# Side-chain swaps in an antibody against a papain fold toxin domain

The target was a papain fold toxin domain-containing protein from Escherichia. Its site was a patch of strands and loops with an exposed tryptophan, flanked by an aspartate and a lysine.

Target sequence: MSDKFKQLFQCDKFAAALKSKMQQAGVNGEHLILETKNKQGAFGNIWSDRIGKNIATNGHHEAIKVGDTVFDNMNPSGIKYEDWLNDIYSPGEYTITPSRF

Starting antibody Fv: VH: QVQLVQSGAEVKKPGASVKVSCKGSGYDFLTEAIHWVRQAPGQRLEWIGEIPPFFDKPKYNQKFKGRVTLTVDISASTAYMELSSLRSEDTAVYYCAREDNLNGYAFLIWGQGTLVTVSS VL: DVVMTQSPLSLPVTPGEPASISCRSSQSLEESNYYTDLNWYLQKPGQSPQLLIYGVSNRASGVPDRFSGSGSGTDFTLKISRVEAEDVGVYYCMQENYFPYTFGQGTKVEIK

The predicted pose of the binder on its target:
Amino acid sequence: MSDKFKQLFQCDKFAAALKSKMQQAGVNGEHLILETKNKQGAFGNIWSDRIGKNIATNGHHEAIKVGDTVFDNMNPSGIKYEDWLNDIYSPGEYTITPSRF
Amino acid sequence: QVQLVQSGAEVKKPGASVKVSCKGSGYDFLTEAIHWVRQAPGQRLEWIGEIPPFFDKPKYNQKFKGRVTLTVDISASTAYMELSSLRSEDTAVYYCAREDNLNGYAFLIWGQGTLVTVSS
Amino acid sequence: DVVMTQSPLSLPVTPGEPASISCRSSQSLEESNYYTDLNWYLQKPGQSPQLLIYGVSNRASGVPDRFSGSGSGTDFTLKISRVEAEDVGVYYCMQENYFPYTFGQGTKVEIK
Repeated sequence: MSDKFKQLFQCDKFAAALKSKMQQAGVNGEHLILETKNKQGAFGNIWSDRIGKNIATNGHHEAIKVGDTVFDNMNPSGIKYEDWLNDIYSPGEYTITPSRF
Repeated sequence: QVQLVQSGAEVKKPGASVKVSCKGSGYDFLTEAIHWVRQAPGQRLEWIGEIPPFFDKPKYNQKFKGRVTLTVDISASTAYMELSSLRSEDTAVYYCAREDNLNGYAFLIWGQGTLVTVSS
Repeated sequence: DVVMTQSPLSLPVTPGEPASISCRSSQSLEESNYYTDLNWYLQKPGQSPQLLIYGVSNRASGVPDRFSGSGSGTDFTLKISRVEAEDVGVYYCMQENYFPYTFGQGTKVEIK
């Protein structure tokens, strides 16, 4: 199983593990769920301009936001929220839904 | 069944331009980027650039200093590479290749290659 | 640009013998927020390149298990446990961690 292929399945695991560690440390944040509206074919793709590849093909991505910093399996050391938003492309519409913890 | 079929060989003079086509079939052309790679005789493979499948933000190897333009005609499932201000050292076989997410986004599917000869 | 350096550049082998090809990068291909994208291709005479190994050590579909890849950081190796006649050609390593993507010089494997 390739390292790139594992990234599609690891976003949920990364977000869950980091959220759990932060809750144990008393750190508040937001669990971000990115969902494409149409998940069929190419419309399920989420592309990172920095990486130059699709980082999801099922229309779903997860991240953890603490303050102005976003962490996900593609940015485990953190990235500014505005930079994370500007890095993401999809053929169609998508939403980002925060959930506080 | 997934195929990339390229346009035929070209002979050009220095200073001219060439446009090589790469038609995809057997898959939804919007799903994966097309990459371009060339190989001069006896030389290593050289990455030229990448065009994303659904938006106009190609990435280029800066070695070509703006001489290359990558485009896509989605309705024809065809990618194009245009190289201008040709020099004799641009003589090479030009390949298109598609990433494959089931193989780590490596180049699994390659076109057959297009020989471009630049001669005085 | 990341320079990929292969050795040897020419590798004559006897069928049935093992072969080993080294690939070194001018900077580490490990990133804290991205996996190592070191791939191996075989270009048989007169053919387009074909993918053998992706992500350092994963065999592409249909590639025999006599091919294996290993390595990390700046040092990577492709091994063929027992070379067969159909394995002749030029082997290239390639990195996809940094733009521009770059290939090694190639290692020509031929039957002696």

All structures and binding changes here came from a computer model's assessment of each variant, and none was measured. Numbering runs sequentially along each chain.

At the start, heavy-chain CDR-H2 covered target Trp47 and Asp49, while CDR-H3 and light-chain CDR-L3 converged on target Lys53. Each round was compared with the baseline, meaning the best design up to that point.

## Round 1: heavy-chain Tyr105 to Asp; light-chain Ser32 to Leu and Tyr34 to Phe

These swaps were predicted to be damaging. In CDR-H3, Tyr105 had rested against target Lys53 and hydrogen-bonded to the Asn54 backbone. In CDR-L1, Ser32 had bonded to target Ser77, and Tyr34 had touched Ile51. The variant could not be placed reliably, so lost packing and hydrogen bonds were only a plausible explanation.

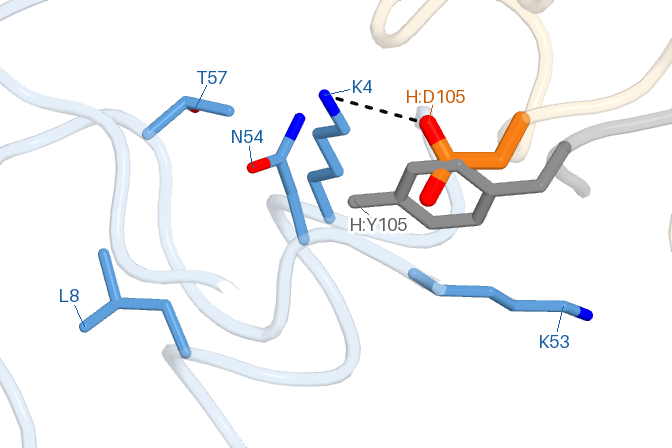
Heavy-chain Tyr105 to Asp, with the old side chain gray, the new one orange, and target Lys4, Leu8, Lys53, Asn54 and Thr57 blue. The close-ups each come from a single predicted structure, whose polar contacts are dashed; the text goes by what most predictions agree on, which may be fewer bonds.

## Round 2: heavy-chain Glu50 to Met and Asp100 to Tyr; light-chain Asn58 to Val

Computed binding went up sharply, and all three swaps entered the baseline. In CDR-H2, Glu50 had lain against target Trp47; methionine kept that contact and also reached Gly52. A flexible nonpolar side chain probably suited the indole better than a carboxylate, which is costly to bury.

Position 100 in CDR-H3 and position 58 in CDR-L2 had no lasting target contact before or after. The antibody also shifted, bringing light-chain Tyr34 against target Asn73, so no single swap could take the credit.

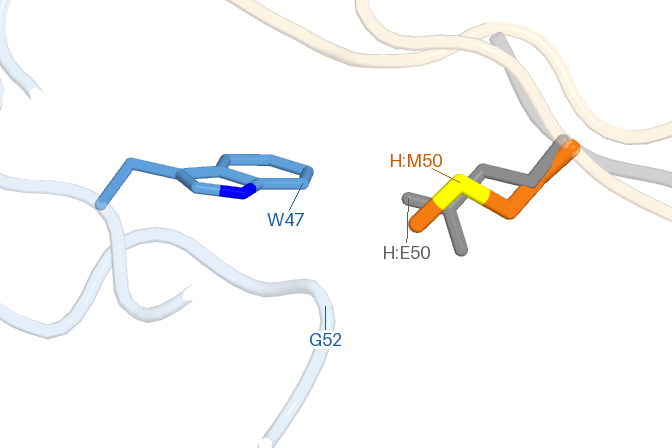
Heavy-chain Glu50 to Met beside target Trp47 and Gly52.

## Round 3: heavy-chain Phe54 to Met, Lys59 to Tyr and Asn101 to Phe

The modelled interface deteriorated badly. In CDR-H2, Met54 kept target Pro91 but lost Ser90. Tyr59 hydrogen-bonded to target Trp47 and Asp49, yet could not replace lysine's salt bridge to Asp49. Position 101 in CDR-H3 only grazed the target either way. Losing the charge or the Phe54 ring may have mattered, but the effects were not separated.

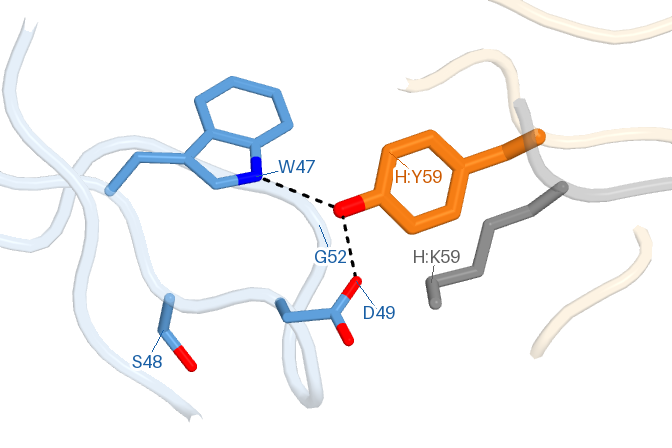
Heavy-chain Lys59 to Tyr with target Trp47, Ser48, Asp49 and Gly52.

## Round 4: heavy-chain Phe55 to Arg

This single CDR-H2 swap was predicted to be advantageous and was carried forward. Phenylalanine had contacted target Trp47 and Tyr89. Arginine gave up Trp47, stayed against Tyr89 and formed a salt bridge with Asp49. Its long stem and charged tip plausibly suited a spot between an aromatic ring and an acid.

The surroundings adjusted too. Heavy-chain Leu30 and Thr31 gained contacts with target Ala42 and Gly41, respectively, and the heavy-chain Phe54 backbone bonded to target Tyr89. Among the losses were heavy-chain Lys59's salt bridge to target Asp49 and heavy-chain Glu32's hydrogen bond to target Asn54.

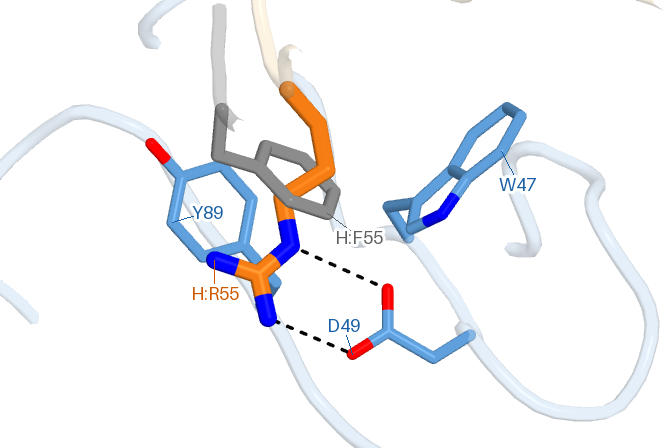
Heavy-chain Phe55 to Arg among target Trp47, Asp49 and Tyr89.

## Round 5: heavy-chain Gly104 to Phe and Tyr105 to Leu; light-chain Tyr34 to Met

Computed binding went down. In CDR-H3, Phe104 found no steady partner, and Leu105 lost tyrosine's contacts with target Leu8, Lys53 and the Asn54 backbone. Light-chain Tyr101 also lost its hydrogen bond to target Lys53. Light-chain Met34 settled against target Phe14, Asn73 and Pro76, where tyrosine had only brushed Asn73, but this apparently did not compensate.

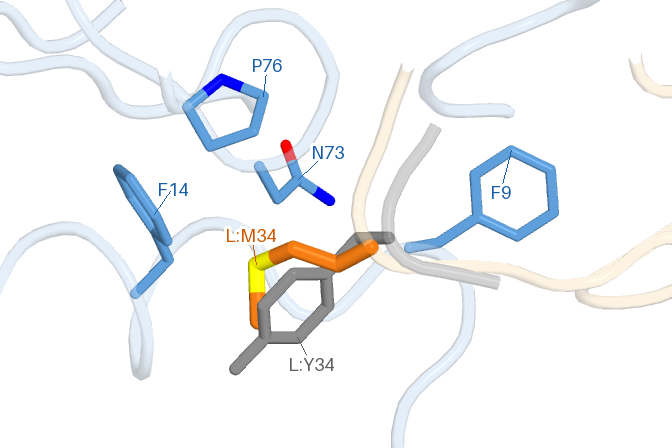
Light-chain Tyr34 to Met near target Phe9, Phe14, Asn73 and Pro76.

## Round 6: heavy-chain Phe54 to Trp, Asn101 to Tyr and Leu102 to Thr

The combination was predicted to be damaging. Trp54 retained phenylalanine's contacts and added target Asn54. In CDR-H3, Tyr101 left target Leu8 for Lys53, Asn54 and Thr57, while position 102 stayed peripheral. The contacts broadened and did not explain the decline.

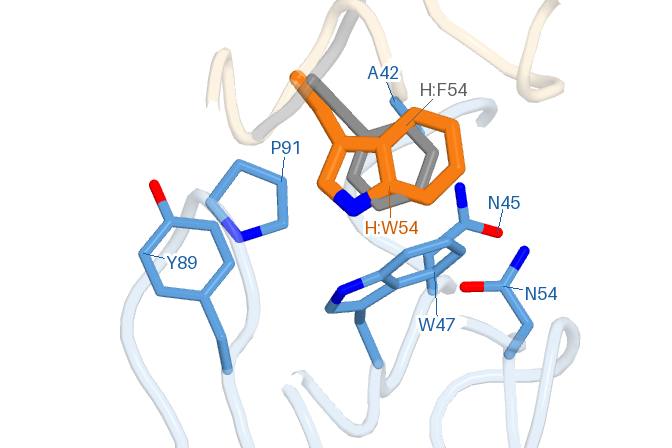
Heavy-chain Phe54 to Trp with target residues including Trp47, Asn54, Tyr89 and Pro91.

## Round 7: heavy-chain Leu30 to Phe

This CDR-H1 swap was predicted to be tolerated, without a gain, so the baseline kept leucine. Both side chains lay against target Ala42. Heavy-chain Phe54 and Arg55 picked up nearby contacts, but the new ring itself found no additional partner.

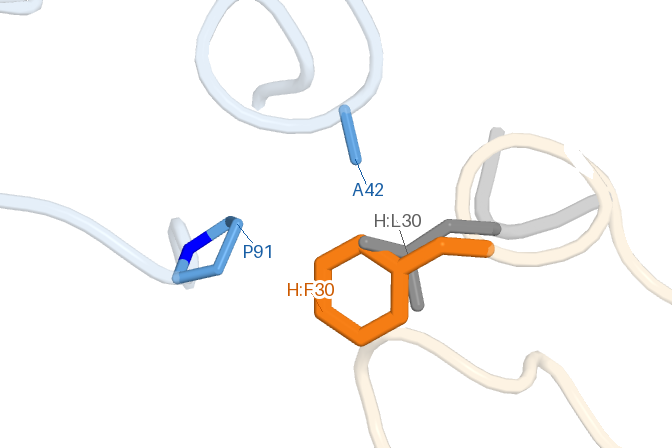
Heavy-chain Leu30 to Phe near target Ala42 and Pro91.

## Round 8: heavy-chain Leu30 to Gly and Met50 to Ile; light-chain Tyr35 to Ser

Computed binding went down steeply. Gly30 hardly reached target Ala42, and the branched Ile50 kept Trp47 but lost Gly52. In CDR-L1, Ser35 gave up tyrosine's faint contact with target Gln7, Leu8 and Phe9. Thinner packing in several places may have outweighed gains elsewhere, including a salt bridge from heavy-chain Glu99 to target Lys53.

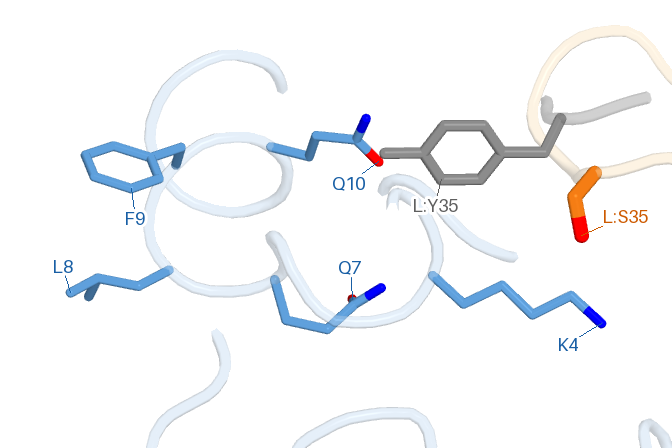
Light-chain Tyr35 to Ser facing target Lys4 and Gln7 through Gln10.

## Round 9: heavy-chain Pro52 to Met

The modelled interface held about level, and proline stayed. Either residue at this CDR-H2 position rested on target Trp47, suggesting that nonpolar contact mattered more than proline's rigidity. Heavy-chain Phe54 lost its backbone bond to target Tyr89 while gaining contact with Ala42 and Asn45.

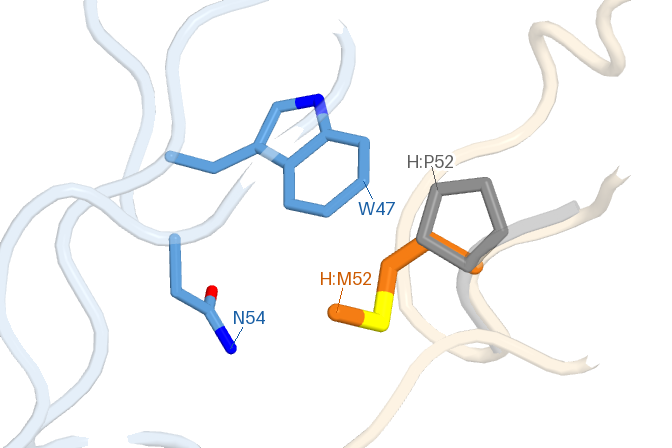
Heavy-chain Pro52 to Met beside target Trp47 and Asn54.

## Round 10: heavy-chain Leu30 to Thr

Computed binding was essentially unchanged, and the swap was not kept. The smaller threonine only skimmed target Ala42, which heavy-chain Phe54 now contacted. Together with the phenylalanine result, this suggested that position 30 was fairly permissive.

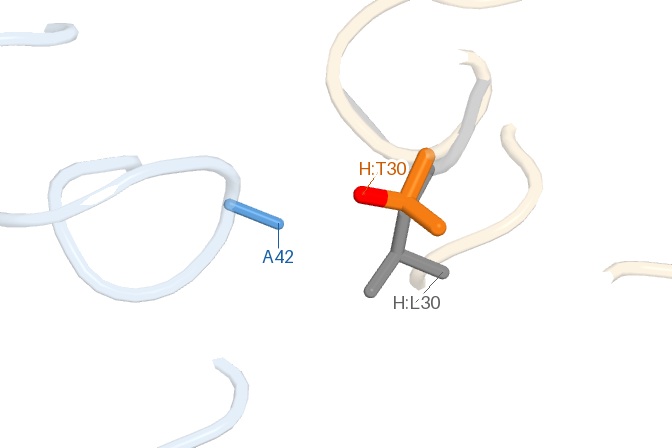
Heavy-chain Leu30 to Thr next to target Ala42.

## Round 11: heavy-chain Glu32 to Tyr, Met50 to Phe and Arg55 to Ile

These swaps were predicted to be severely damaging. Tyr32 in CDR-H1 lost a marginal contact with target Asn54, while Phe50 kept methionine's partners. Ile55 touched target Trp47 and Tyr89 but could not pair with Asp49, and heavy-chain Lys57 lost its salt bridge to that aspartate too. Losing this charge pairing was a likely contributor, though not an isolated one.

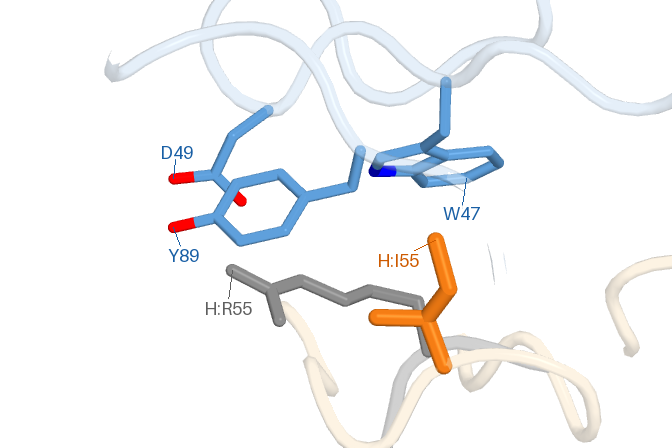
Heavy-chain Arg55 to Ile with target Trp47, Asp49 and Tyr89.

## Round 12: heavy-chain Leu102 to Thr

Alone, this CDR-H3 swap was predicted to be tolerated, and the baseline stood. Leucine had grazed target Leu8, and threonine grazed Phe9 instead. This pointed toward the other swaps as the source of the decline in round 6.

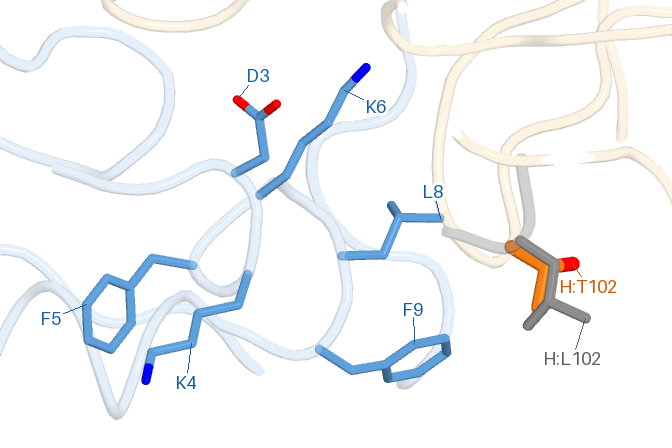
Heavy-chain Leu102 to Thr near target Asp3 through Lys6, Leu8 and Phe9.

## Round 13: heavy-chain Asp28 to Leu; light-chain Tyr35 to Ile and Phe99 to Gln

The modelled interface deteriorated greatly. Asp28 in CDR-H1 had lightly touched target Gly41 and Ala42, and Tyr35 had skirted target Gln7 through Phe9. Phe99 in CDR-L3 had made firmer contact with target Ile51 and Gly52. No dependable arrangement emerged for the variant, so the loss could not be traced to one swap.

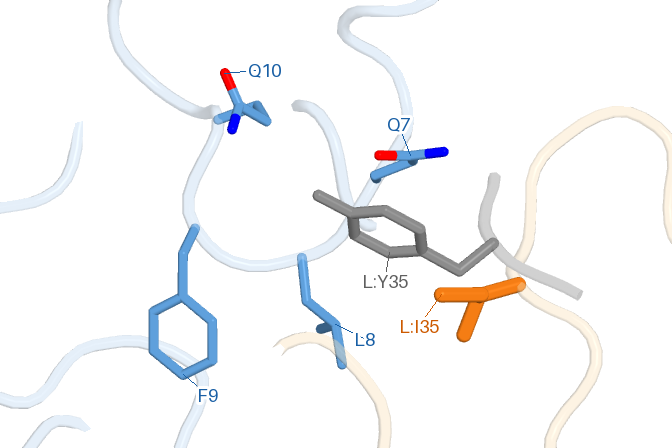
Light-chain Tyr35 to Ile alongside target Gln7 through Gln10.

## Round 14: heavy-chain Phe54 to Trp

Computed binding went down with this swap on its own. The indole kept target Trp47 and Pro91 and also lay against Asn54 and Tyr89, but the backbone bond to Tyr89 disappeared. Heavy-chain Leu30 and Met50 lost target Ala42 and Gly52, respectively. The larger ring may have fitted less comfortably, which would also agree with round 6, where the backbone bond survived.

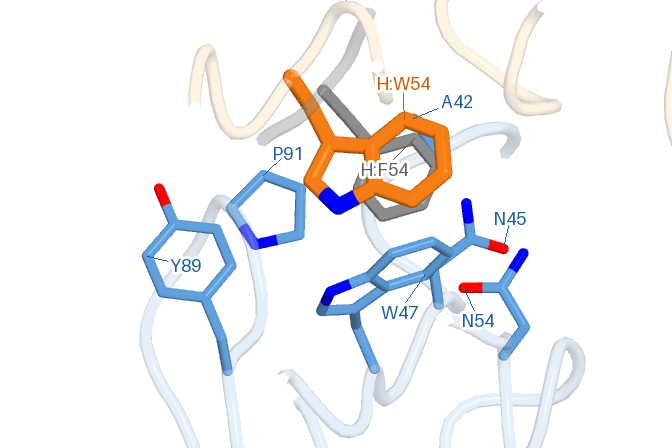
Heavy-chain Phe54 to Trp amid target Ala42, Asn45, Trp47, Asn54, Tyr89 and Pro91.

## Round 15: light-chain Phe99 to Met

This CDR-L3 swap was predicted to be tolerated but was not adopted. Methionine made only glancing contact with target Ile51 and Gly52, which phenylalanine had covered. An aromatic ring therefore seemed dispensable here, at least with a nonpolar replacement.

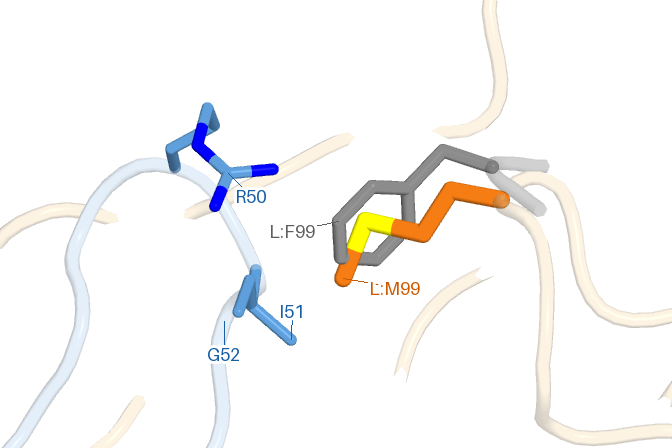
Light-chain Phe99 to Met by target Arg50, Ile51 and Gly52.

## Round 16: heavy-chain Asn103 to Thr

The modelled interface deteriorated. Asparagine had brushed target Gln7 and Leu8, whereas threonine sat against Asp3. The contacts gave no clear reason for the loss, although a beta-branched residue might have altered the shape of CDR-H3.

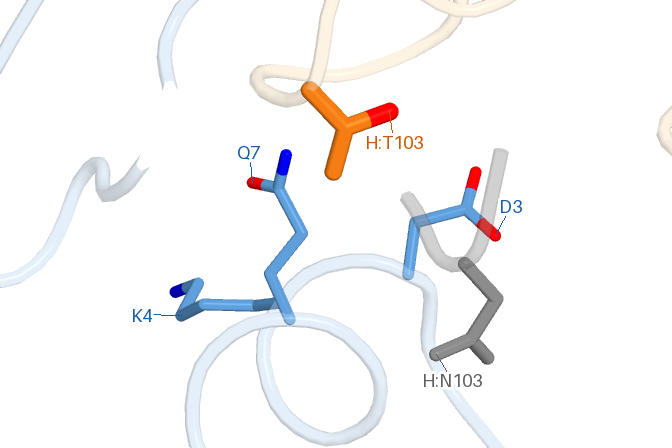
Heavy-chain Asn103 to Thr, with the old binder laid onto the new pose, near target Asp3, Lys4 and Gln7.

## Round 17: heavy-chain Thr31 to Glu and Gly104 to Trp; light-chain Asp37 to Glu

Computed binding went down by a wide margin. In CDR-H1, Glu31 lost target Gly41 but added a backbone bond to Asn54. Trp104 made no lasting contact, and Glu37 in CDR-L1 stayed marginal. Light-chain Glu96 lost its backbone bond to target Lys53, though other polar contacts appeared. As in round 5, a bulky replacement for Gly104 might have strained CDR-H3, but neither round tested that alone.

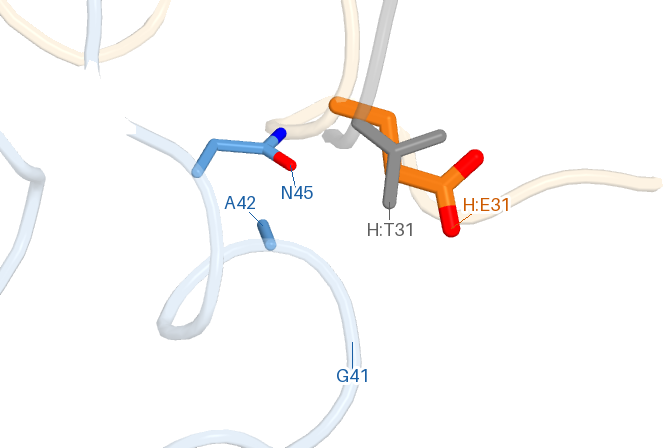
Heavy-chain Thr31 to Glu with target Gly41, Ala42 and Asn45.

## Round 18: heavy-chain Arg55 to His

This swap was predicted to be damaging. Histidine stayed against target Tyr89 but offered Asp49 a hydrogen bond in place of the salt bridge, and CDR-H1 lost some contact with target Gly41 and Ala42. Histidine is shorter and mostly neutral, so the result supported a preference for reach and positive charge here.

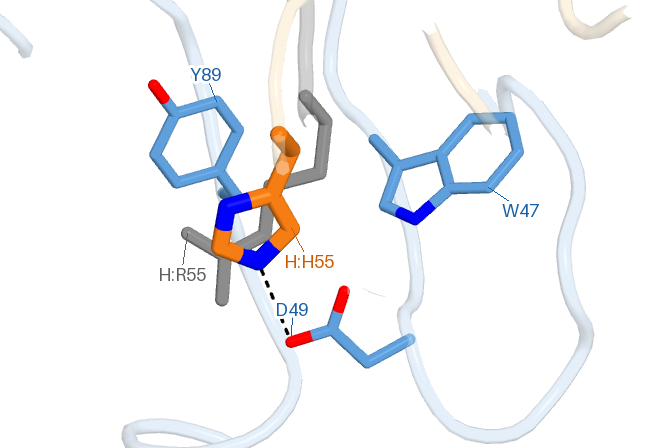
Heavy-chain Arg55 to His beside target Trp47, Asp49 and Tyr89.

## The best-ranked design

The round 4 baseline ranked highest, carrying heavy-chain Glu50 to Met, Phe55 to Arg and Asp100 to Tyr, plus light-chain Asn58 to Val. Its computed binding was far better than the starting antibody's, although the interface was predicted with only moderate confidence.

Final sequence: VH: QVQLVQSGAEVKKPGASVKVSCKGSGYDFLTEAIHWVRQAPGQRLEWIGMIPPFRDKPKYNQKFKGRVTLTVDISASTAYMELSSLRSEDTAVYYCAREYNLNGYAFLIWGQGTLVTVSS VL: DVVMTQSPLSLPVTPGEPASISCRSSQSLEESNYYTDLNWYLQKPGQSPQLLIYGVSVRASGVPDRFSGSGSGTDFTLKISRVEAEDVGVYYCMQENYFPYTFGQGTKVEIK

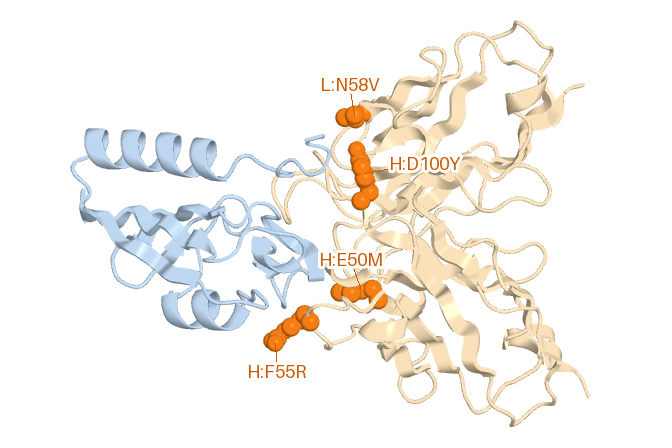
The whole complex, with the target pale blue, the binder pale orange and side chains that differ from the start as orange spheres.

## What this target wants from a binder

The predictions favored nonpolar cover for target Trp47, supplied by heavy-chain Met50, Pro52 and Phe54. Methionine also served at 52, whereas tryptophan at 54 was unfavorable. The case for Met50 rested only on combined swaps.

Around target Asp49, they favored positive side chains. Heavy-chain Arg55 had the clearest support, outranking both phenylalanine and histidine, with Lys57 and Lys59 alongside it.

Target Lys53 was held by light-chain Glu96 and Tyr101 and heavy-chain Tyr105, which offered an acid, a hydrogen-bonding group and an aromatic surface. Both variants that replaced Tyr105 ranked lower, though each carried other swaps.

Heavy-chain positions 30 and 102 and light-chain position 99 allowed some variation. The predictions argued against removing positive charge near target Asp49, placing threonine at heavy-chain 103 and, less certainly, adding large rings at heavy-chain 101 or 104.